# Side-chain changes in a minibinder against a Thalassotalea phosphatase fusion protein

The target was a DSP-PTPase phosphatase fused to an NAD+ kinase domain-containing protein, from an unclassified Thalassotalea. The sequence used may represent a single domain.

Target sequence: MELKSIVSKLAMINVMLPQENLLVGGQPTSADLLFLQKMGIRQVINLRPKTEPLGYDEQAICQQLQLFYHVIPVTDITTLTRDNAKQLYQLLVVNEPTLVHCASGNRVGALIALMAFWLQHCSAEDAYFLGLQSGLTKLAPEVKKLLGLSSC

The site considered here comprised the target's N-terminal helix and the loop following it, together with helices and loops toward the C-terminus. The binder was a 65-residue miniprotein.

Starting sequence: MSKLKKYTKEQKKLLIEALEAQVKMEDEGYQPTQEGLILLQDIMNGKEPVNEENLEKFKKLFKPR

Backbone model:
Amino acid sequence: MELKSIVSKLAMINVMLPQENLLVGGQPTSADLLFLQKMGIRQVINLRPKTEPLGYDEQAICQQLQLFYHVIPVTDITTLTRDNAKQLYQLLVVNEPTLVHCASGNRVGALIALMAFWLQHCSAEDAYFLGLQSGLTKLAPEVKKLLGLSSC
Amino acid sequence: MSKLKKYTKEQKKLLIEALEAQVKMEDEGYQPTQEGLILLQDIMNGKEPVNEENLEKFKKLFKPR
């Protein structure tokens, strides 16, 4: 799946394909989910807690589309935990084509970096790099601290 | 879970610089254009080289959010 063939057809922002079976980005619309299902996505992992309104019933839409659906609530750095990273890792290990999303993709990149570091045993530098490739933006300073990379 | 793509030390430095520039731009209220997202993915996929010219192009491909 080439990013250029799908980016023009998606409303969701900050779409990236850091790995063959791993699509990341911001909040999809229901039309985005239908399109992605047709393109081969089989699993959706939502990092937004229930307190963030999505504008539609994403679980029900995924159920209708026969997509596996999971929520790993990430709000801020206090929820960038080993347990949440482990949960993400366990869902991705099945190697199904997966969308991981939050509102803008920032929390996705953060949790992927920590998953790579804590669960995949990547070096701190490689984990941070994968995080940036996966949408890490505003949380980058905090992730660098958790990885032991902060120069400040 | 797939393996991380291997980059040379110099390539990683260039990519990190560009991705951190994106972080700064988004903090200032901008987002990558569709062209910018495609360029970044092409660089990461090896369709485009990891070099200063391409990364400077990427840094110019932002729009107000």

All structures and effects described come from structure prediction and may not reflect real binding. Each variant was built on, and compared with, the best design so far, termed the reference. The first reference was the starting design, which could not be placed reliably on the target.

## Y7V

The Y7V variant was predicted to bind about as well as the reference. Valine, replacing a large aromatic side chain in the binder's N-terminal loop, made no consistent target contact, and the mutation was not kept.

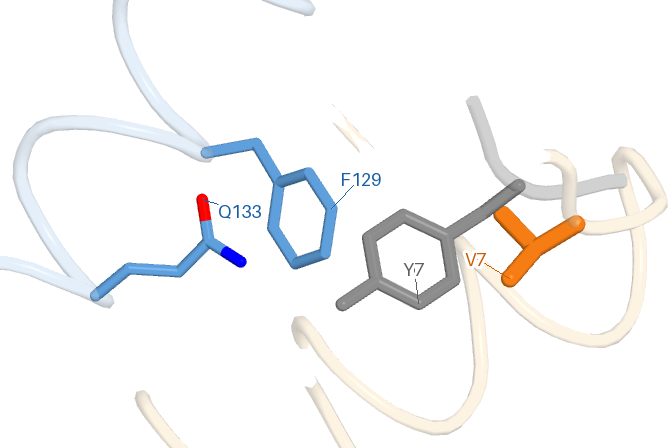
Y7V near target Phe129 and Gln133, with the old side chain in gray, the new one in orange and target residues in blue. Dashes in these pictures mark polar contacts in a single prediction; some don't hold up in repeat predictions, and the text doesn't count them.

## Q41I

For Q41I, predicted binding was weakened relative to the reference. The mutation removed an amide capable of hydrogen bonding from the binder's second helix. Neither design had a dependable pose, so contacts could not explain the decline.

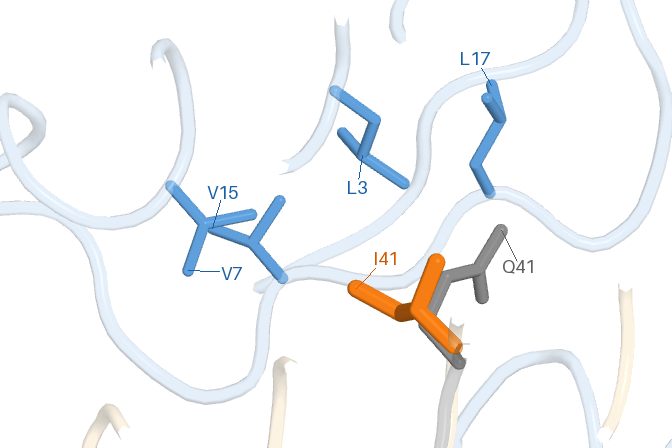
Q41I with target Leu3, Val7, Val15 and Leu17.

## E26N/Q31H/L37N

The E26N/Q31H/L37N variant showed essentially unchanged predicted binding. Asn26, in the binder's first helix, rested against target Thr137, while His31 in the strand grazed target Asn14 and Asn37 in the second helix grazed target Leu3. These mostly light contacts brought no net benefit, and the starting design remained the reference.

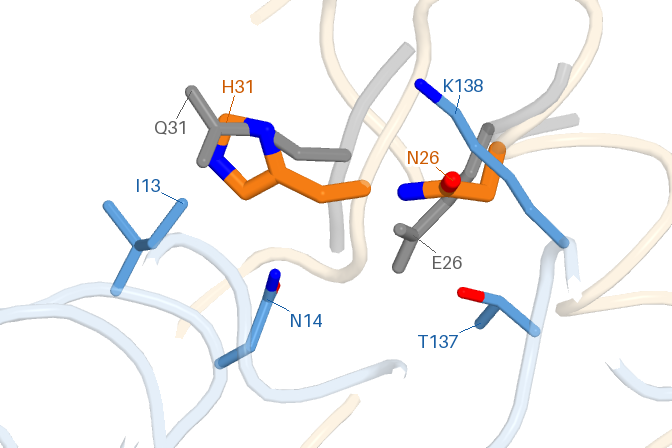
E26N and Q31H with target Ile13, Asn14, Thr137 and Lys138.

## P32K

The P32K variant was predicted to bind better and became the reference. The binder now had a defined pose, although Lys32 itself only brushed target Asn14. Proline restricts the backbone and lacks an amide hydrogen, so its removal from the binder's strand may have mattered more than anything the lysine touched.

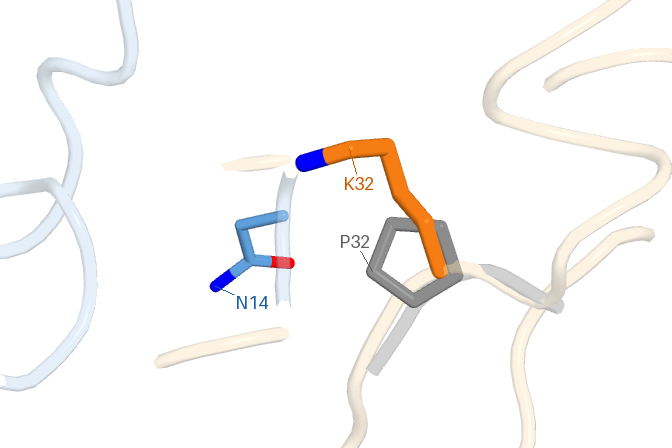
P32K beside target Asn14.

## L19I

With L19I, predicted binding was about level with the reference, which was retained. In the binder's first helix, Leu19 had lain against target Phe129 and Leu132, whereas isoleucine met Leu132 and Thr137. Gains elsewhere included a salt bridge from binder Asp27 to target Lys138, but binder Glu20 lost its hydrogen bond to target Tyr128 and its salt bridge to Lys144. The exchanges may have roughly cancelled.

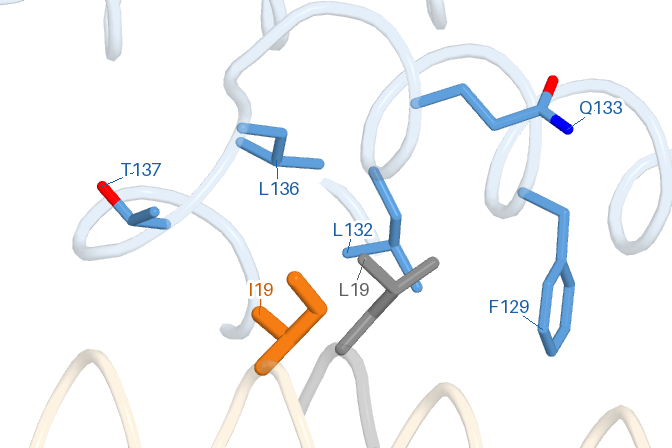
L19I with target Phe129, Leu132, Gln133, Leu136 and Thr137.

## M1T/L4M/I38D

The M1T/L4M/I38D variant showed greatly reduced predicted binding and had no reliable pose. In the reference, binder Met1 had contacted target Gln19, Gln120 and Leu130, and binder Leu4 had contacted target Asp126, Phe129 and Leu130. Ile38 of the second helix had covered target Lys4 and Val7. Placing polar or charged groups at nonpolar contacts was a plausible cause, though no single mutation could be blamed.

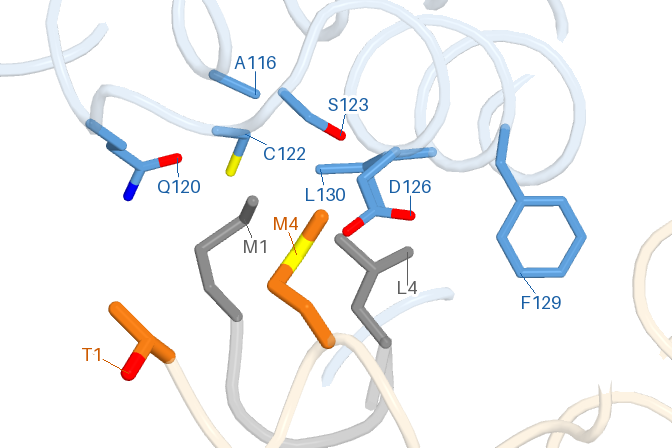
M1T and L4M, superimposed on the earlier design's pose, near target Gln120, Asp126, Phe129 and Leu130.

## V23E

The V23E variant was predicted to bind less well. Val23, in the binder's first helix, had sat against target Thr137 and Ala140, and glutamate kept only the threonine contact. A compact nonpolar group probably suited these small residues better than a flexible carboxylate, which is costly to remove from water.

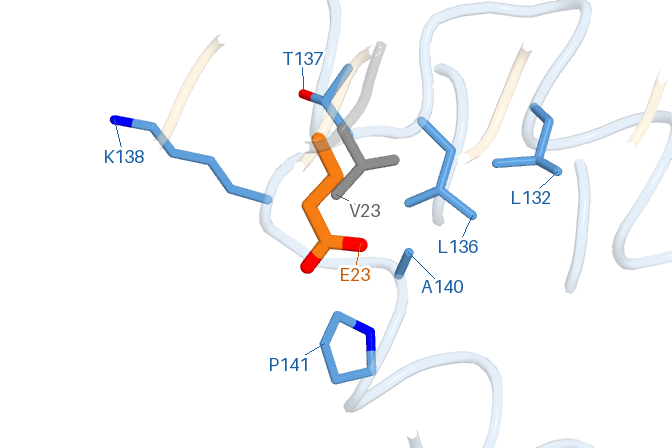
V23E with target Thr137, Lys138, Ala140 and Pro141.

## L19H

For L19H, predicted binding was greatly improved, and the variant became the reference. Histidine contacted target Leu132 and Thr137 instead of Phe129 and Leu132, and the pose shifted. Binder Leu4 moved from target Asp126 to Gln120 and Cys122, binder Tyr7 reached target Leu130, and binder Glu20 left target Tyr128.

Isoleucine had reached the same partners at position 19 without benefit, so those contacts alone did not explain the gain. The flat, partly polar ring may have seated the helix in a way that favored the N-terminal loop.

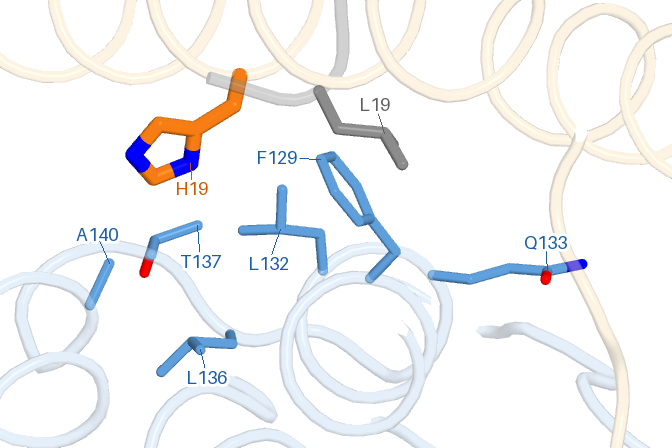
L19H with target Phe129, Leu132, Thr137 and Ala140.

## K6R/I38V/Q41T

The K6R/I38V/Q41T variant showed sharply reduced predicted binding and could no longer be placed with confidence. Binder Lys6 had only skimmed target Asp126, and Ile38 had lain on target Lys4 and Val7. Binder Gln41 had contacted target Leu3 and Leu17 and hydrogen-bonded to the Leu17 backbone. Threonine was probably too short to preserve that bond, but its effect was not tested separately.

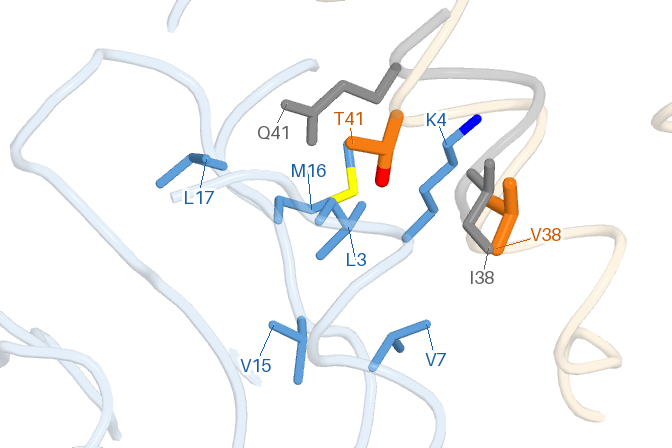
Q41T and I38V, superimposed on the earlier design's pose, near target Leu3, Lys4, Val7 and Leu17.

## L4V/Y7H/Q31H

The L4V/Y7H/Q31H variant was predicted to bind far more weakly. Binder Val4 met target Asp126 and Leu130 rather than Gln120 and Cys122. Tyr7 had packed against target Phe129 and Leu130 and hydrogen-bonded to Gln133, whereas His7 found no stable partner. Binder position 31 also lost its slight contact with target Ile13. Smaller side chains may have loosened the N-terminal loop, although the individual contributions were unresolved.

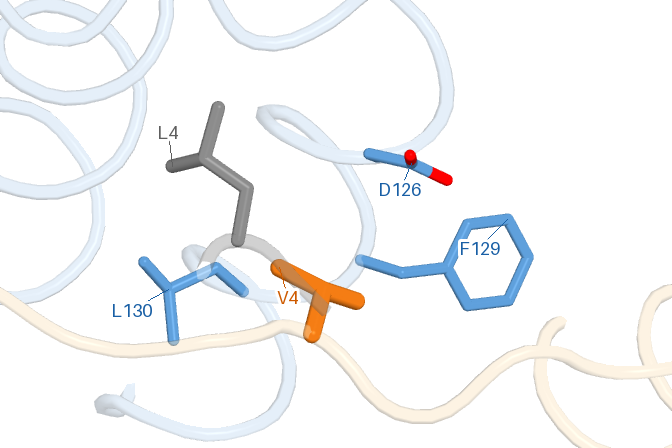
L4V, with the old binder superimposed on the new pose, near target Asp126, Phe129 and Leu130.

## L40F

With L40F, predicted binding fell far below that of the reference. In the binder's second helix, phenylalanine kept the leucine's contact with target Met16 and added Leu132. However, binder Leu4 lost target Gln120, and binder Tyr7 lost both target Leu130 and its hydrogen bond to Gln133. In this background, accommodating the larger ring may have come at the loop's expense.

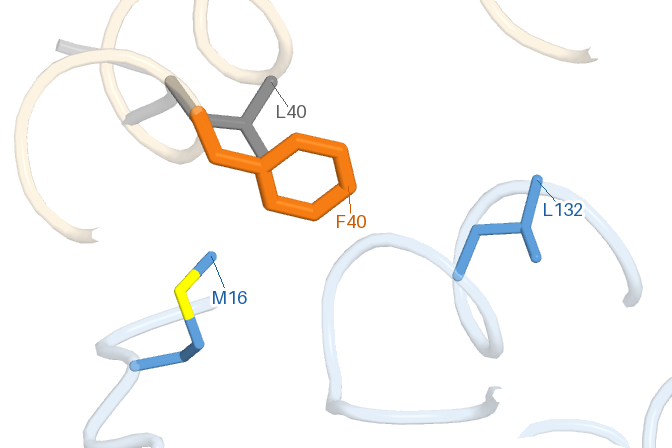
L40F with target Met16 and Leu132.

## S2L

The S2L variant showed little change in predicted binding and was not kept. Binder Ser2 had scarcely reached target Gln19, whereas leucine packed against target Gln19, Leu22 and Met115 and formed a backbone hydrogen bond to Gln120. The loop contacts lost with L40F were lost here too, possibly offsetting the new hydrophobic packing.

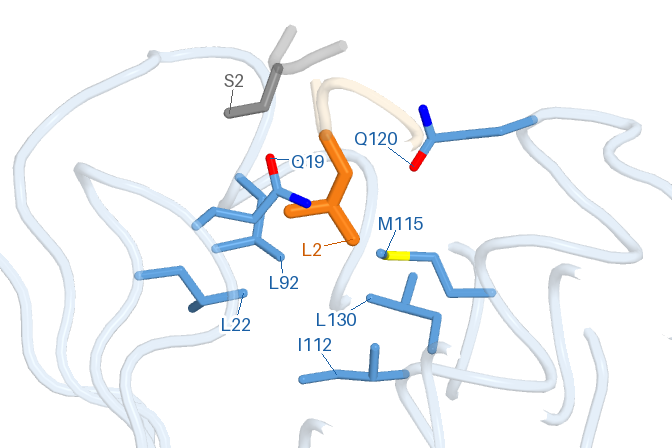
S2L, with the old binder superimposed on the new pose, near target Gln19, Leu22, Met115 and Gln120.

## I16T

The I16T variant was predicted to bind better and became the reference. Ile16, in the binder's first helix, had pressed against target Phe129, while threonine only grazed Phe129 and Leu132. The backbone of binder Tyr7 gained a hydrogen bond to target Asp126. Reduced bulk beside the phenylalanine may have allowed the nearby loop to settle more favorably.

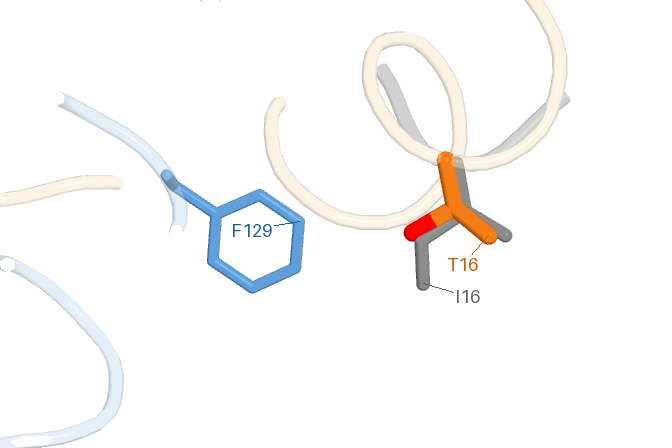
I16T beside target Phe129.

## H19V/Q34S/L40K

For H19V/Q34S/L40K, predicted binding was severely weakened. Binder Val19 still touched target Leu132 and Thr137, but Ser34 lost the glutamine's contacts with target Val7 and Ser8, and Lys40 only brushed target Met16 and Thr137. The pose shifted, restoring the bonds from binder Glu20 to target Tyr128 and Lys144 while costing contacts in the N-terminal loop. Loss of the histidine and a charge beside the nonpolar methionine could both have contributed.

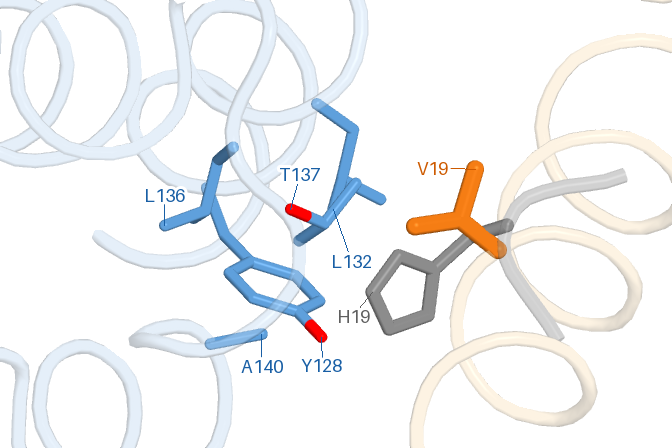
H19V with target Tyr128, Leu132, Thr137 and Ala140.

## S2L/Q34D/L40F

The S2L/Q34D/L40F variant showed improved predicted binding and became the reference. Where serine had made no lasting contact, binder Leu2 nestled against target Gln19, Leu22, Met115, Gln120 and Leu130, with a backbone hydrogen bond to Gln120. Binder Asp34 kept target Val7 but lost Ser8, and Phe40 again spanned target Met16 and Leu132. The backbone of binder Lys3 bonded to target Gln19, while Tyr7 lost its bond to target Asp126.

Before I16T was adopted, S2L alone had been neutral and L40F alone strongly unfavorable. Anchoring through Leu2 may have made the larger ring acceptable, but Thr16 or Asp34 could equally have been involved.

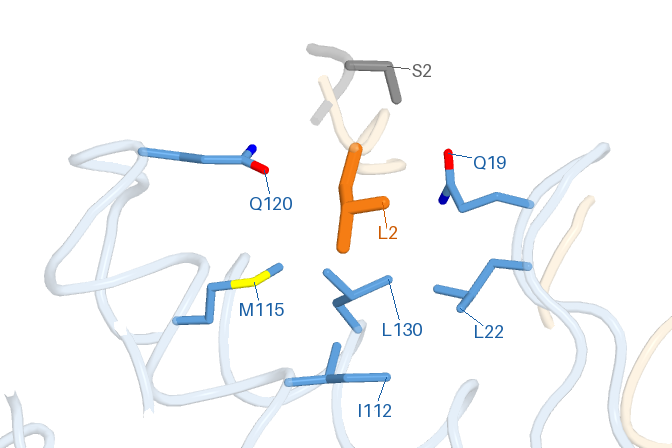
S2L, with the old binder superimposed on the new pose, near target Gln19, Leu22, Met115, Gln120 and Leu130.

## K3Y/Y7M/V23Y

The K3Y/Y7M/V23Y variant was predicted to bind much less well. Binder Tyr3 lacked the backbone hydrogen bond to target Gln19 and made only glancing contacts, although Met7 still reached target Phe129. Binder Tyr23 met target Lys138 in place of Thr137, and the salt bridge from binder Lys6 to target Asp126 disappeared. The added aromatic bulk may have disturbed both the loop and the first helix, but the mutations were not separated.

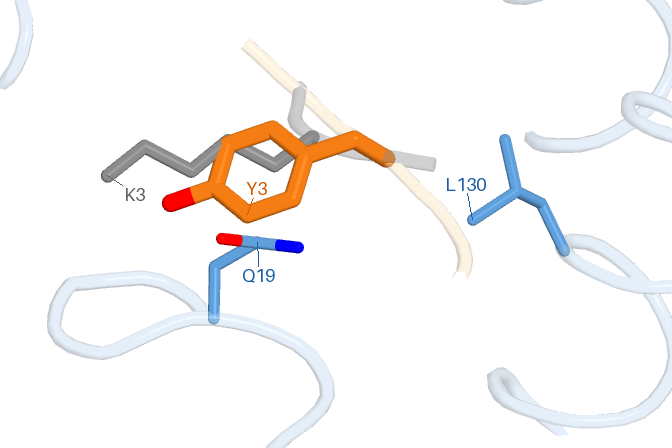
K3Y with target Gln19 and Leu130.

## M44S

With M44S, predicted binding was approximately unchanged, and the reference was retained. Met44, in the binder's second helix, had covered target Phe129, Leu132 and Gln133. Serine kept only Gln133 but added a backbone hydrogen bond to it, which may have compensated for the lost nonpolar packing.

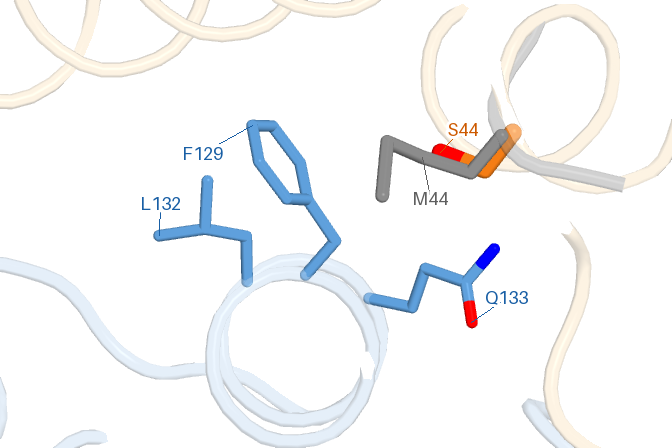
M44S with target Phe129, Leu132 and Gln133.

## I38V

The I38V variant showed similar predicted binding and was not adopted. Valine in the binder's second helix retained target Leu3 and Lys4 but no longer reached Val7. This tolerance suggested that K6R or Q41T had driven the earlier K6R/I38V/Q41T decline, although the backgrounds differed.

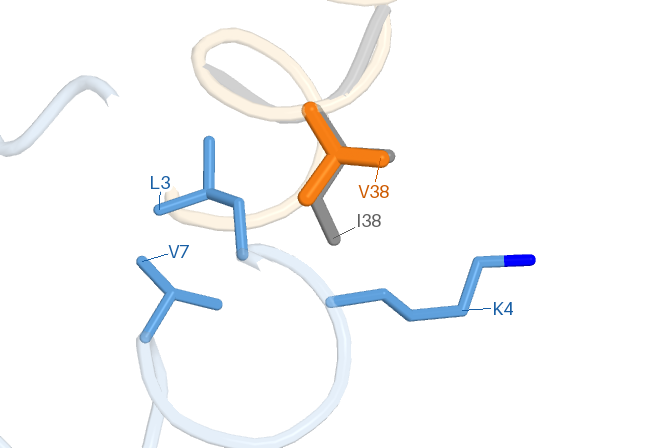
I38V with target Leu3, Lys4 and Val7.

## E26V

The E26V variant was predicted to bind about equally well and was not kept. Glu26, in the binder's first helix, had lightly touched target Asn14 and Thr137, and valine merely skirted Lys138. The position appeared too peripheral for its charge to matter much.

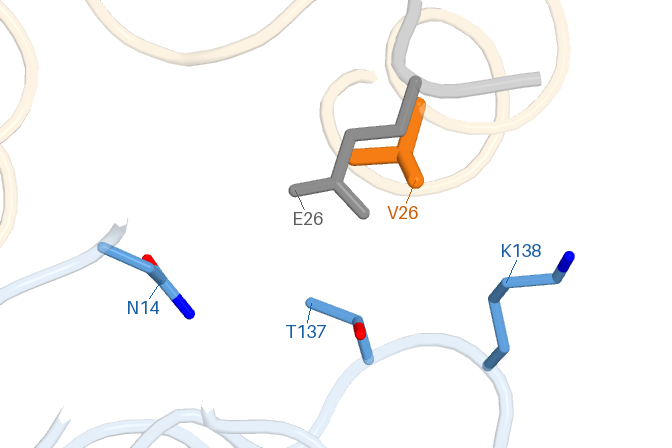
E26V with target Asn14, Thr137 and Lys138.

## What the predictions favored at this site

The best design carried S2L/I16T/L19H/P32K/Q34D/L40F. It was predicted to bind far better than the starting design, with a confidently modelled interface.

Final sequence: MLKLKKYTKEQKKLLTEAHEAQVKMEDEGYQKTDEGLILFQDIMNGKEPVNEENLEKFKKLFKPR

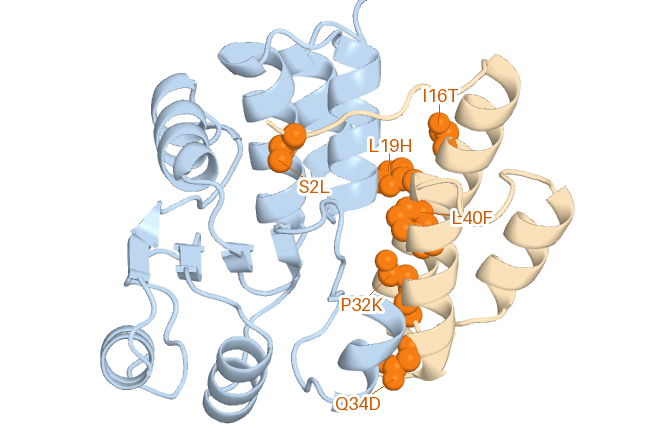
The whole final complex, with the target in pale blue, the binder in pale orange and side chains that differ from the start as orange spheres.

The predictions favored a binder whose N-terminal loop lay closely along the target. Nonpolar Met1, Leu2 and Leu4 covered a surface including target Leu92, Leu22, Met115 and Leu130, supported by backbone hydrogen bonds to target Gln19 and Gln120. Binder Tyr7 and Leu15 met target Phe129. Binder Lys6, Lys12 and Asp27 supplied charges complementary to target Asp126, Glu125 and Lys138, respectively.

In the binder's first helix, the predictions preferred threonine to isoleucine at position 16, histidine to aliphatic residues at 19, and compact valine at 23 against target Thr137. Lysine was favored over proline at strand position 32. In the second helix, the preferred arrangement had isoleucine or valine at 38 and glutamine at 41, long enough to bond to the target's Leu17 backbone. Phenylalanine at 40 was favorable only in combination with other mutations, while positions 26 and 44 tolerated the substitutions tried alone.

The predictions argued against glutamate at binder position 23, replacement of Gln41, and combined changes that loosened the N-terminal loop or placed charges on nonpolar contacts. Additional contact at one position did not by itself improve predicted binding, and each side chain had to be judged by how the rest of the binder settled around it.